# Designing a Minibinder for the UPF0102 Protein KC871_01170

The surface to be covered on the bacterial UPF0102 protein KC871_01170 is a helical face and a neighbouring loop. It offers a phenylalanine, a leucine and a tryptophan among polar side chains that include two arginines. Every structure and outcome here is a computed prediction, and nothing is measured.

Target sequence: MNTTQVGRQAEQAAVQWLLQNGYQIIDQNWQTRWCEIDIITKKANVIFFVEVRYRRNDAWGDGIDSITPRKLQQMQFAAELWLTQAKWSHDASLCAMAVAGQPPVVSAFIEL

Starting binder, 74 residues: MDPRMKALVELVDAMDDEDEEPFEEIIDEFMGGEIATLEDFAEVLRRILRESKNLSPEMRAHVERVLRRLEAAL

Folding the sequences together gives this model.
């Protein structure tokens, strides 16, 4: 299975987990020239901006613990831009979702 | 909201595709933590107004408006 197929499977696992836990999917892979958001989801009148991080195993890699201050700043910018364009005035939260293994399984969902 | 983040989002939201090149540097500097104060942000906007060759008149007016607001807060 190539890297593109693994990324799609990880995102599919994230979406299914969110749906099973009462979230409504608003958008996936929202992009501008400068930023992107993996999943935009809603529950109880709150928007959640979700960064999906996949690791094939628990060794070294791109888990939630690898989100740098620069990446966090980029995520904050993307979220604020989306909120401005959508004219959303209610609560919003920036989140990360850890997906691991083969098949991909959600192992954590946290607010950042 | 961080006033610097708010100003940056306002400028980016006002852009069209033709205006985007002059702002790549400010976005990168912001994300790298190099724009620590409102005064730093104002100086970057002054540089854009001084040096940009391809800024549309509408976008130039937006930058000038944001700059005046930042200067009034200093």
């Amino acid at each position: 299975m190539n890297t593109t197929q693994v990324g799609r499977q990880a995102e599919q696992a994230a979406v299914q987990w969110l749906l099973q836990n009462g979230y409504q999917i608003i958008d996936q892979n929202w992009q501008t020239r400068w930023c992107e958001i993996d999943i935009i989801t809603k529950k109880a009148n709150v928007i959640f901006f979700v960064e999906v991080r996949y690791r094939r195993n628990d060794a070294w890699g791109d888990g939630i613990d690898s989100i740098t201050p620069r990446k966090l700043q980029q995520m904050q910018f993307a979220a604020e831009l989306w909120l401005t364009q959508a004219k959303w005035s209610h609560d919003a939260s920036l989140c990360a979702m850890a997906v691991a293994g083969q098949p991909p399984v959600v192992s954590a969902f946290i607010e950042l | 909201m961080d006033p610097r983040m708010k100003a940056l989002v306002e400028l980016v939201d006002a852009m069209d595709d033709e205006d985007e090149e002059p702002f790549e540097e400010i976005i990168d500097e912001f994300m790298g933590g190099e724009i620590a104060t409102l005064e730093d942000f104002a100086e970057v906007l002054r540089r854009i107004l001084r040096e940009s060759k391809n800024l549309s008149p509408e976008m130039r007016a937006h930058v000038e408006r944001v700059l005046r607001r930042l200067e009034a807060a200093l």

The binder uses two helices. On helix 1, M5, L8, V9 and V12 gather around the target's F77. On helix 2, E20 and E24 pair with target R33, I27 lies against target W34, D28 pairs with target R70, and F30 and M31 rest on the target's helical face. Each design is made from, and compared with, the best one so far, called the parent sequence.

## Design 1

Problem: What does I26L, a swap between isomers in helix 2, do?

Solution: The design is superior by the score and becomes the parent sequence. Neither side chain keeps a contact with the target, so the contacts do not explain the gain. Leucine's greater preference for helices may help.

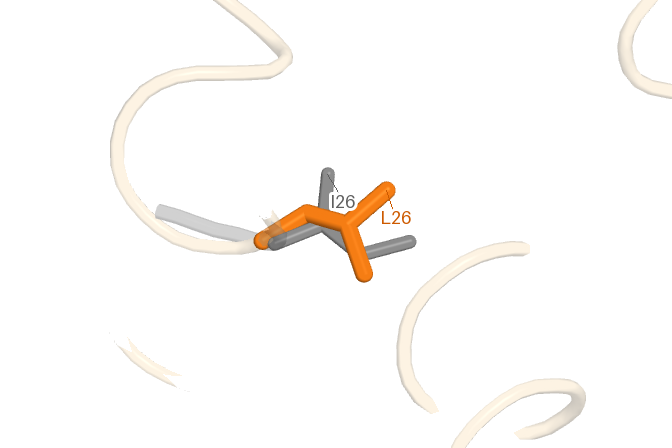
I26L, with the old side chain gray and the new one orange; target residues, blue in other close-ups, are too distant to be drawn. In every panel, a dashed line is a polar contact in that particular model; the text goes by what most predictions agree on, which may be fewer bonds.

## Design 2

Problem: How does helix 2 take I27Y+M31D?

Solution: By the model, this design is far less likely to bind. Y27 reaches target R33 as well as W34, but D31 loses methionine's packing against target R70, Q73, Q74 and F77, and the binder shifts. A carboxylate probably suits that partly nonpolar site poorly, though the tyrosine may share the blame.

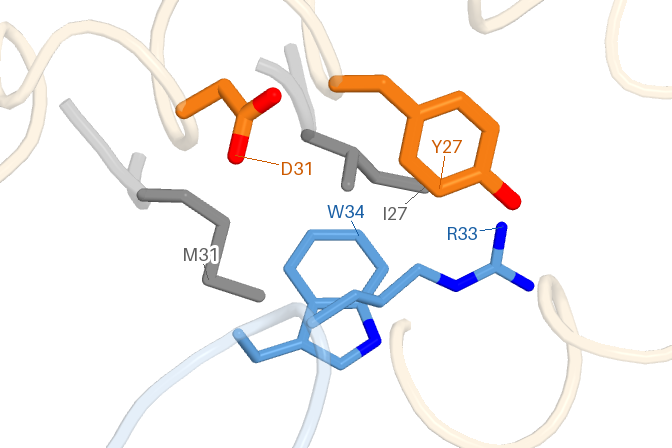
I27Y+M31D with target R33 and W34, the old binder overlaid on the new pose.

## Design 3

Problem: F30L trades a ring in helix 2 for a branched chain. What follows?

Solution: The result is far inferior by the score. F30 lies against target Q73, whereas leucine only grazes it, and binder M5 loses target Q76. A flat ring plausibly covers the glutamine better than a shorter side chain can.

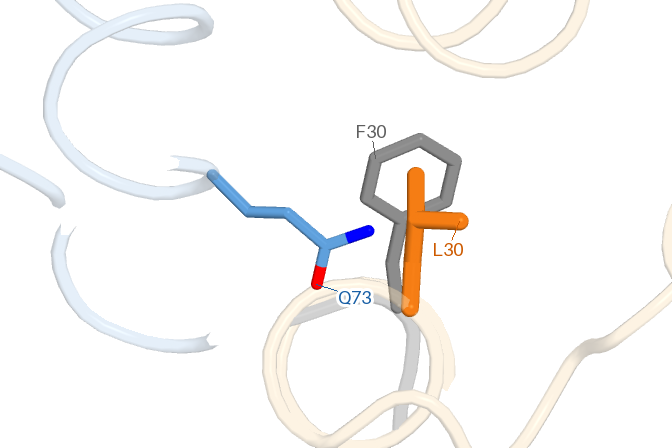
F30L beside target Q73.

## Design 4

Problem: What happens when V9M+M15W enlarges side chains in helix 1 and the following loop?

Solution: Binding becomes far less likely, by the model. V9 touches target F77, E80, L81 and T84, but methionine keeps only the first two. W15 loses methionine's contact with target W34. Both replacements may be too bulky, but their effects cannot be separated.

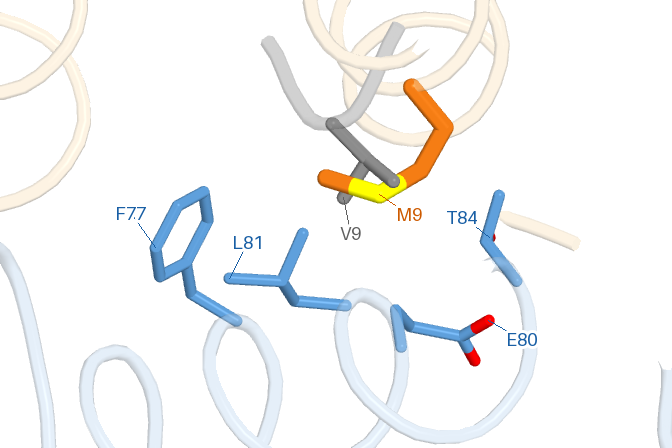
V9M with target F77, E80, L81 and T84.

## Design 5

Problem: D28E lengthens an acid in helix 2 by one carbon. Does it matter?

Solution: The design is about level by the score, and the parent sequence stays. The salt bridge to target R70 disappears, while binder D13 picks up target T84. That bridge seems dispensable, or else its loss is offset.

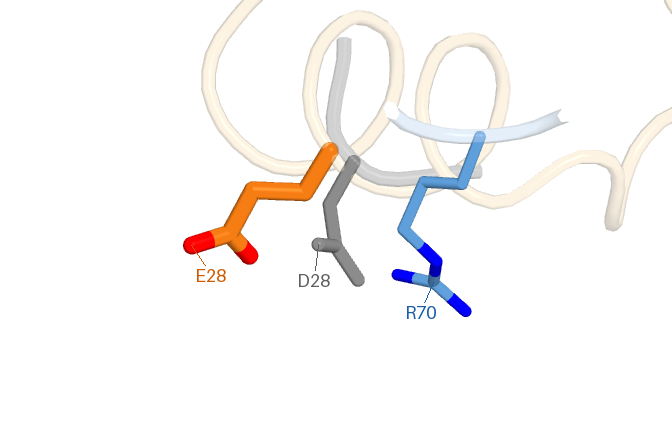
D28E beside target R70.

## Design 6

Problem: What should we expect from I27L+M31Y in helix 2?

Solution: The design is far less likely to bind, by the model. In the parent sequence, I27 meets target W34 and M31 reaches from target R70 to F77. The new binder cannot be placed reliably, so no contacts tell us which change is responsible.

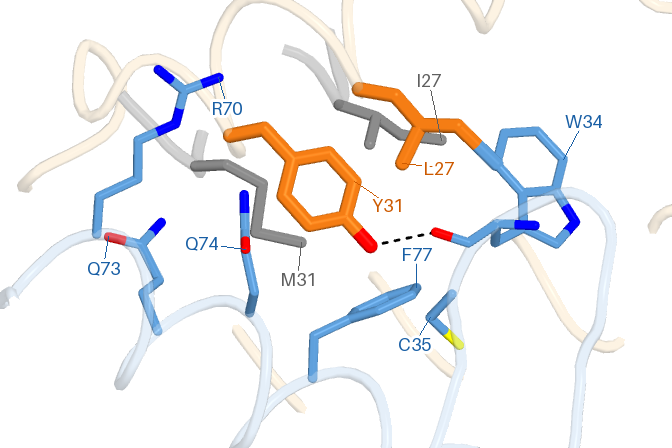
I27L+M31Y with target W34, R70, Q73, Q74 and F77.

## Design 7

Problem: L8Y+F30Y puts a tyrosine on each interface helix. How does it fare?

Solution: By the score, it is far inferior. L8 ordinarily touches target F77, and F30 target Q73, but with the tyrosines the binder's position is uncertain. Extra bulk at 8 or the new hydroxyl at 30 could be the cause.

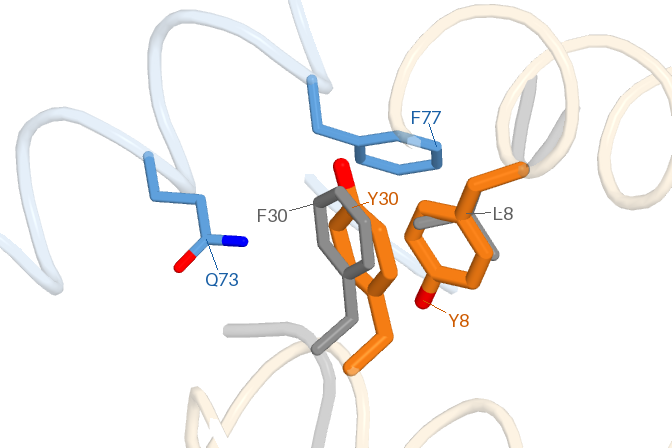
L8Y+F30Y with target Q73 and F77.

## Design 8

Problem: What comes of M31L+G32S, two neighbouring changes in helix 2?

Solution: This design is more likely to bind, by the model, and both changes join I26L in the parent sequence. L31 keeps target Q74 and F77 while giving up R70 and Q73. S32, like glycine, only brushes target R70. Both new residues are less flexible, which may steady the helix, but neither can be credited alone.

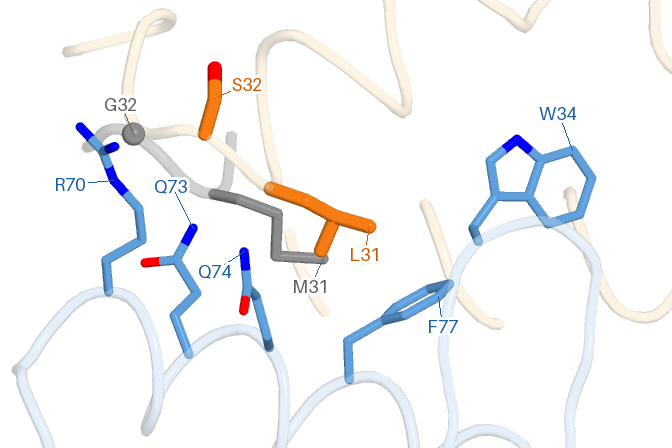
M31L+G32S with target W34, R70, Q73, Q74 and F77.

## Design 9

Problem: How does F30L behave now that its neighbours in helix 2 differ?

Solution: Again it is far inferior by the score. Here F30 both packs against target Q73 and hydrogen-bonds to it through the binder's backbone, while L30 hardly reaches it. The same loss in two backgrounds suggests that hydrophobicity alone is not enough.

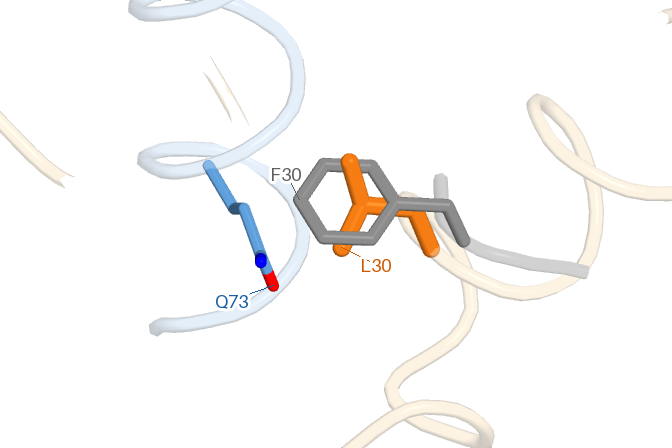
F30L next to target Q73.

## Design 10

Problem: L8Y+E20Q adds a ring to helix 1 and removes a charge from helix 2. What results?

Solution: The model makes binding far less likely. L8's contact with target F77 and E20's with target R33 and W34 give way to an unreliable placement. Both designs containing L8Y behave this way, which casts suspicion on it without isolating it.

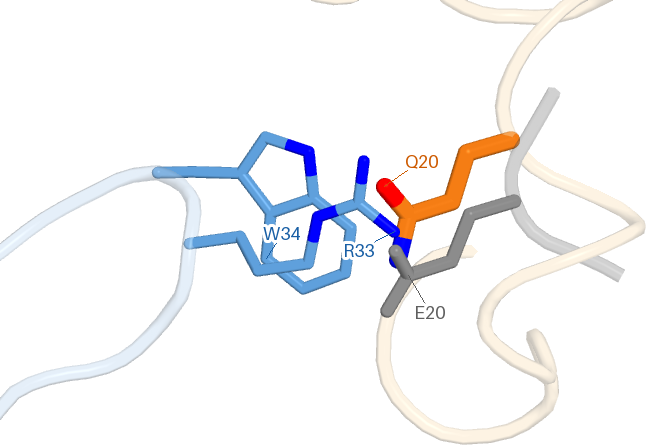
E20Q with target R33 and W34.

## Design 11

Problem: Where does F30L+L31I, in helix 2, leave us?

Solution: With a design that is far inferior by the score. L30 again scarcely meets target Q73, and I31 keeps target Q74 but loses F77. F30L is very costly alone, so isoleucine's share is unclear.

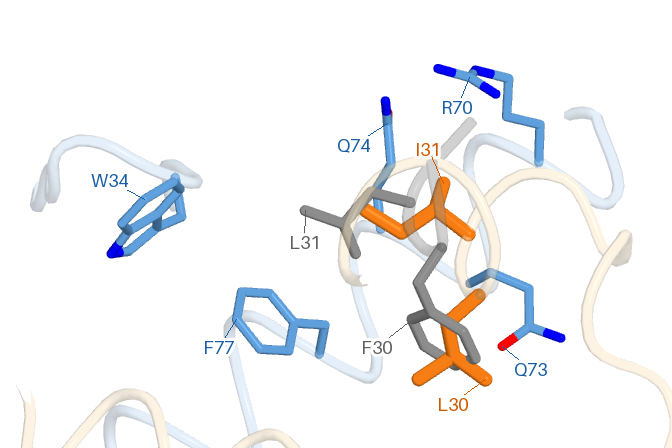
F30L+L31I with target W34, R70, Q73, Q74 and F77.

## Design 12

Problem: What does L31Y, an aromatic change in helix 2, do by itself?

Solution: The design is about as likely to bind, by the model, and leucine stays. Tyrosine retains target Q74 and F77, adds R70 and Q73, and hydrogen-bonds to the backbone of target W34. More contacts need not mean a better design. Since the ring fits here, the loss in design 6 may reflect I27L, the combination or the earlier background.

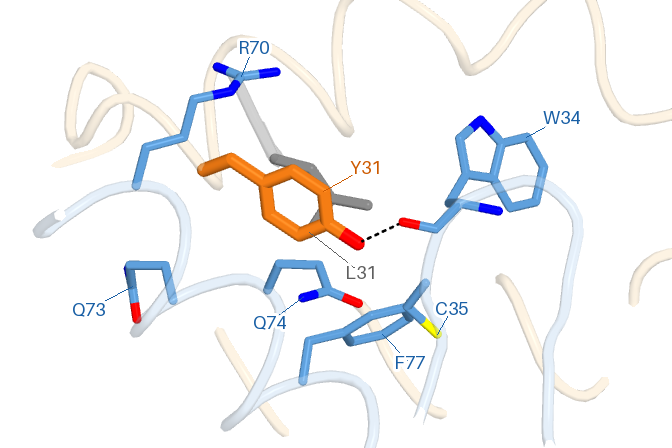
L31Y with target W34, R70, Q73, Q74 and F77.

## Design 13

Problem: M5F+L31D places a ring in helix 1 and an acid in helix 2. What is the effect?

Solution: By the score, the design is far inferior. M5 normally covers target Q76 and F77, and L31 target Q74 and F77, but now no dependable complex emerges. Aspartate at 31 is again a suspect, and again it is not tested alone.

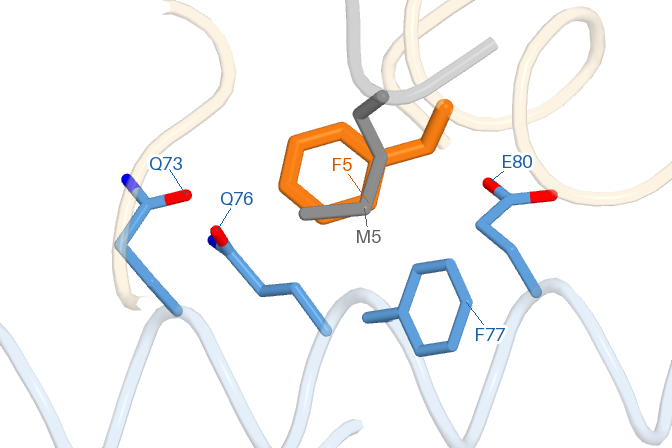
M5F with target Q73, Q76, F77 and E80.

## Design 14

Problem: How about V12L+D28T, one change on each interface helix?

Solution: It is less likely to bind, by the model. L12 keeps valine's contacts with target W34 and F77 but loses L81. D28 has no stable partner in this parent sequence, and T28 merely skims target W34. Compact valine may fit better at 12, though threonine's low helix preference could also contribute.

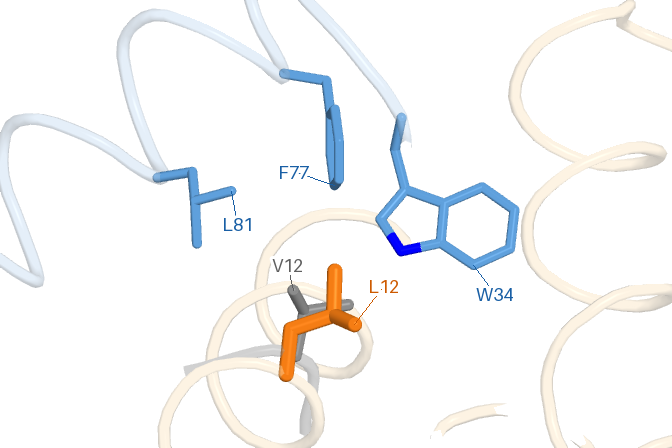
V12L with target W34, F77 and L81.

## Design 15

Problem: E24L replaces an acid in helix 2 with a hydrocarbon. Which way does the design move?

Solution: It is inferior by the score. E24 lies along target R33 and forms a salt bridge with it, whereas leucine makes only glancing contact with target W34. The lost charge pairing is the likely cost.

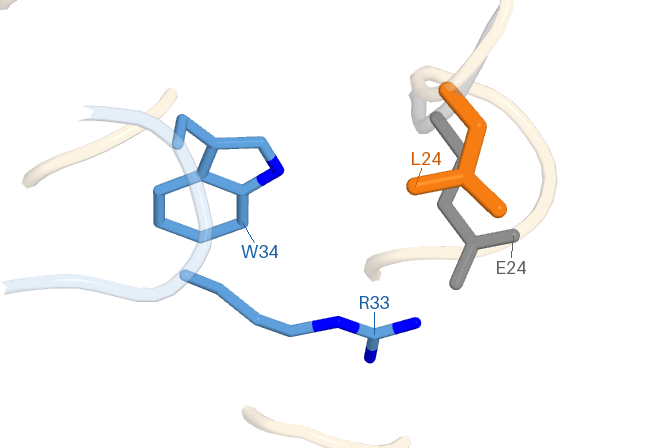
E24L with target R33 and W34.

## Design 16

Problem: What happens when E20A+E24D shortens two side chains in helix 2?

Solution: The design is more likely to bind, by the model, and becomes the parent sequence. A20 gives up glutamate's salt bridge but sits against target R33 and W34. D24 keeps the bridge to R33 and adds a hydrogen bond to W34. Farther along, binder D28 and S32 engage target R70, while binder L8 leaves target F77. Shorter side chains may let helix 2 settle closer, though the gain belongs to the pair.

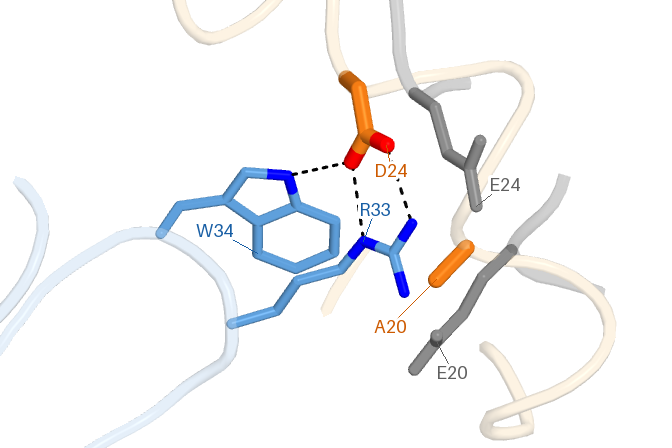
E20A+E24D with target R33 and W34.

## Design 17

Problem: F30E exchanges a ring in helix 2 for a charge. How does the binder respond?

Solution: It is far inferior by the score. E30 loses the contact with target Q73, the binder moves, and its L31 comes away from target Q73 and Q74. The phenylalanine apparently helps to seat this whole stretch of helix.

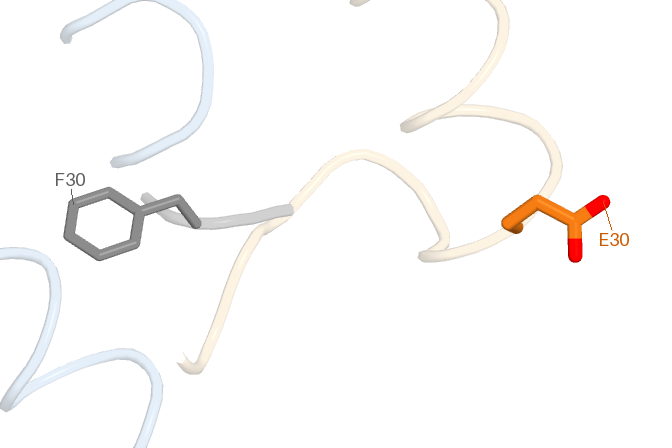
F30E, with the old binder overlaid on the new pose and no target residue near enough to be drawn.

## Design 18

Problem: What does a small polar side chain do in helix 2, as in L31S?

Solution: Binding is less likely, by the model. Serine exchanges leucine's packing against target Q73, Q74 and F77 for contact with R70, and binder S32 loses its hydrogen bond to that arginine. Position 31 seems to need enough nonpolar bulk to reach F77.

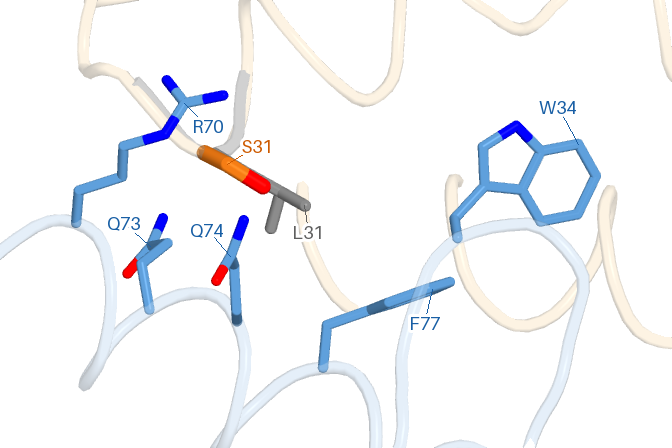
L31S with target W34, R70, Q73, Q74 and F77.

## Design 19

Problem: D28Q+S32D moves a negative charge one turn along helix 2. What difference does that make?

Solution: The design is about equal by the score, and the parent sequence is kept. Q28 loses the salt bridge to target R70, while D32 forms one in place of serine's hydrogen bond. The two effects may cancel.

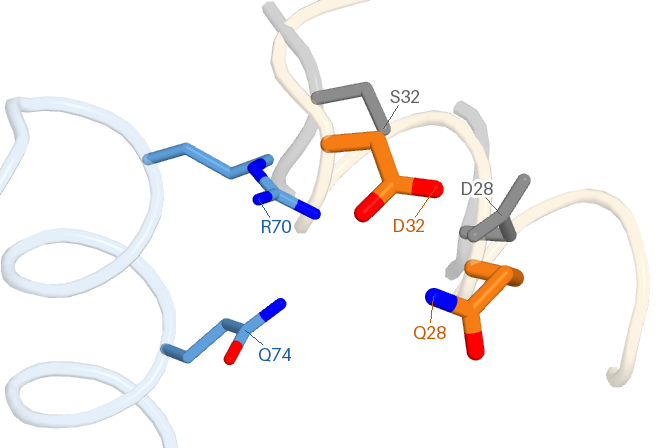
D28Q+S32D with target R70 and Q74.

## The resulting binder

The best overall is design 16, carrying E20A+E24D+I26L+M31L+G32S. By the model, it is far more likely to bind than the starting binder, and its interface is predicted with confidence.

Final sequence: MDPRMKALVELVDAMDDEDAEPFDELIDEFLSGEIATLEDFAEVLRRILRESKNLSPEMRAHVERVLRRLEAAL

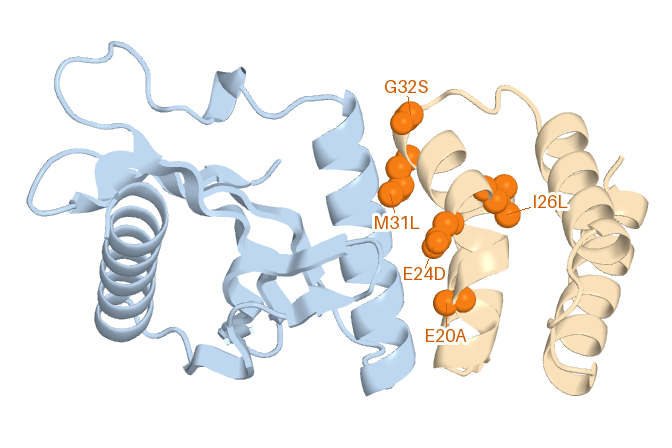
The whole final complex, with the target pale blue, the binder pale orange and side chains that differ from the start as orange spheres.

## What this target wants

The predictions favor a nonpolar binder face over target W34, F77 and L81, supplied by M5, V9, V12, M15, I27 and L31. Binder position 30 has the clearest preference, for phenylalanine against target Q73. Position 31 is best filled by a sizeable, mostly nonpolar residue reaching target Q74 and F77, with leucine and tyrosine about equal.

At the edges, they favor an acid at binder position 24 for target R33, best as aspartate together with alanine at 20. Target R70 can pair with an acid at binder position 28 or 32, though that bridge appears optional. Away from the interface, leucine is preferred to isoleucine at 26.

The predictions argue against leucine or glutamate at 30, serine at 31 and leucine at 24. Aspartate at 31, larger residues at 5, 8, 9, 12 or 15, and replacements for I27 also appear only in inferior designs, but always alongside another change, so those cautions are less certain.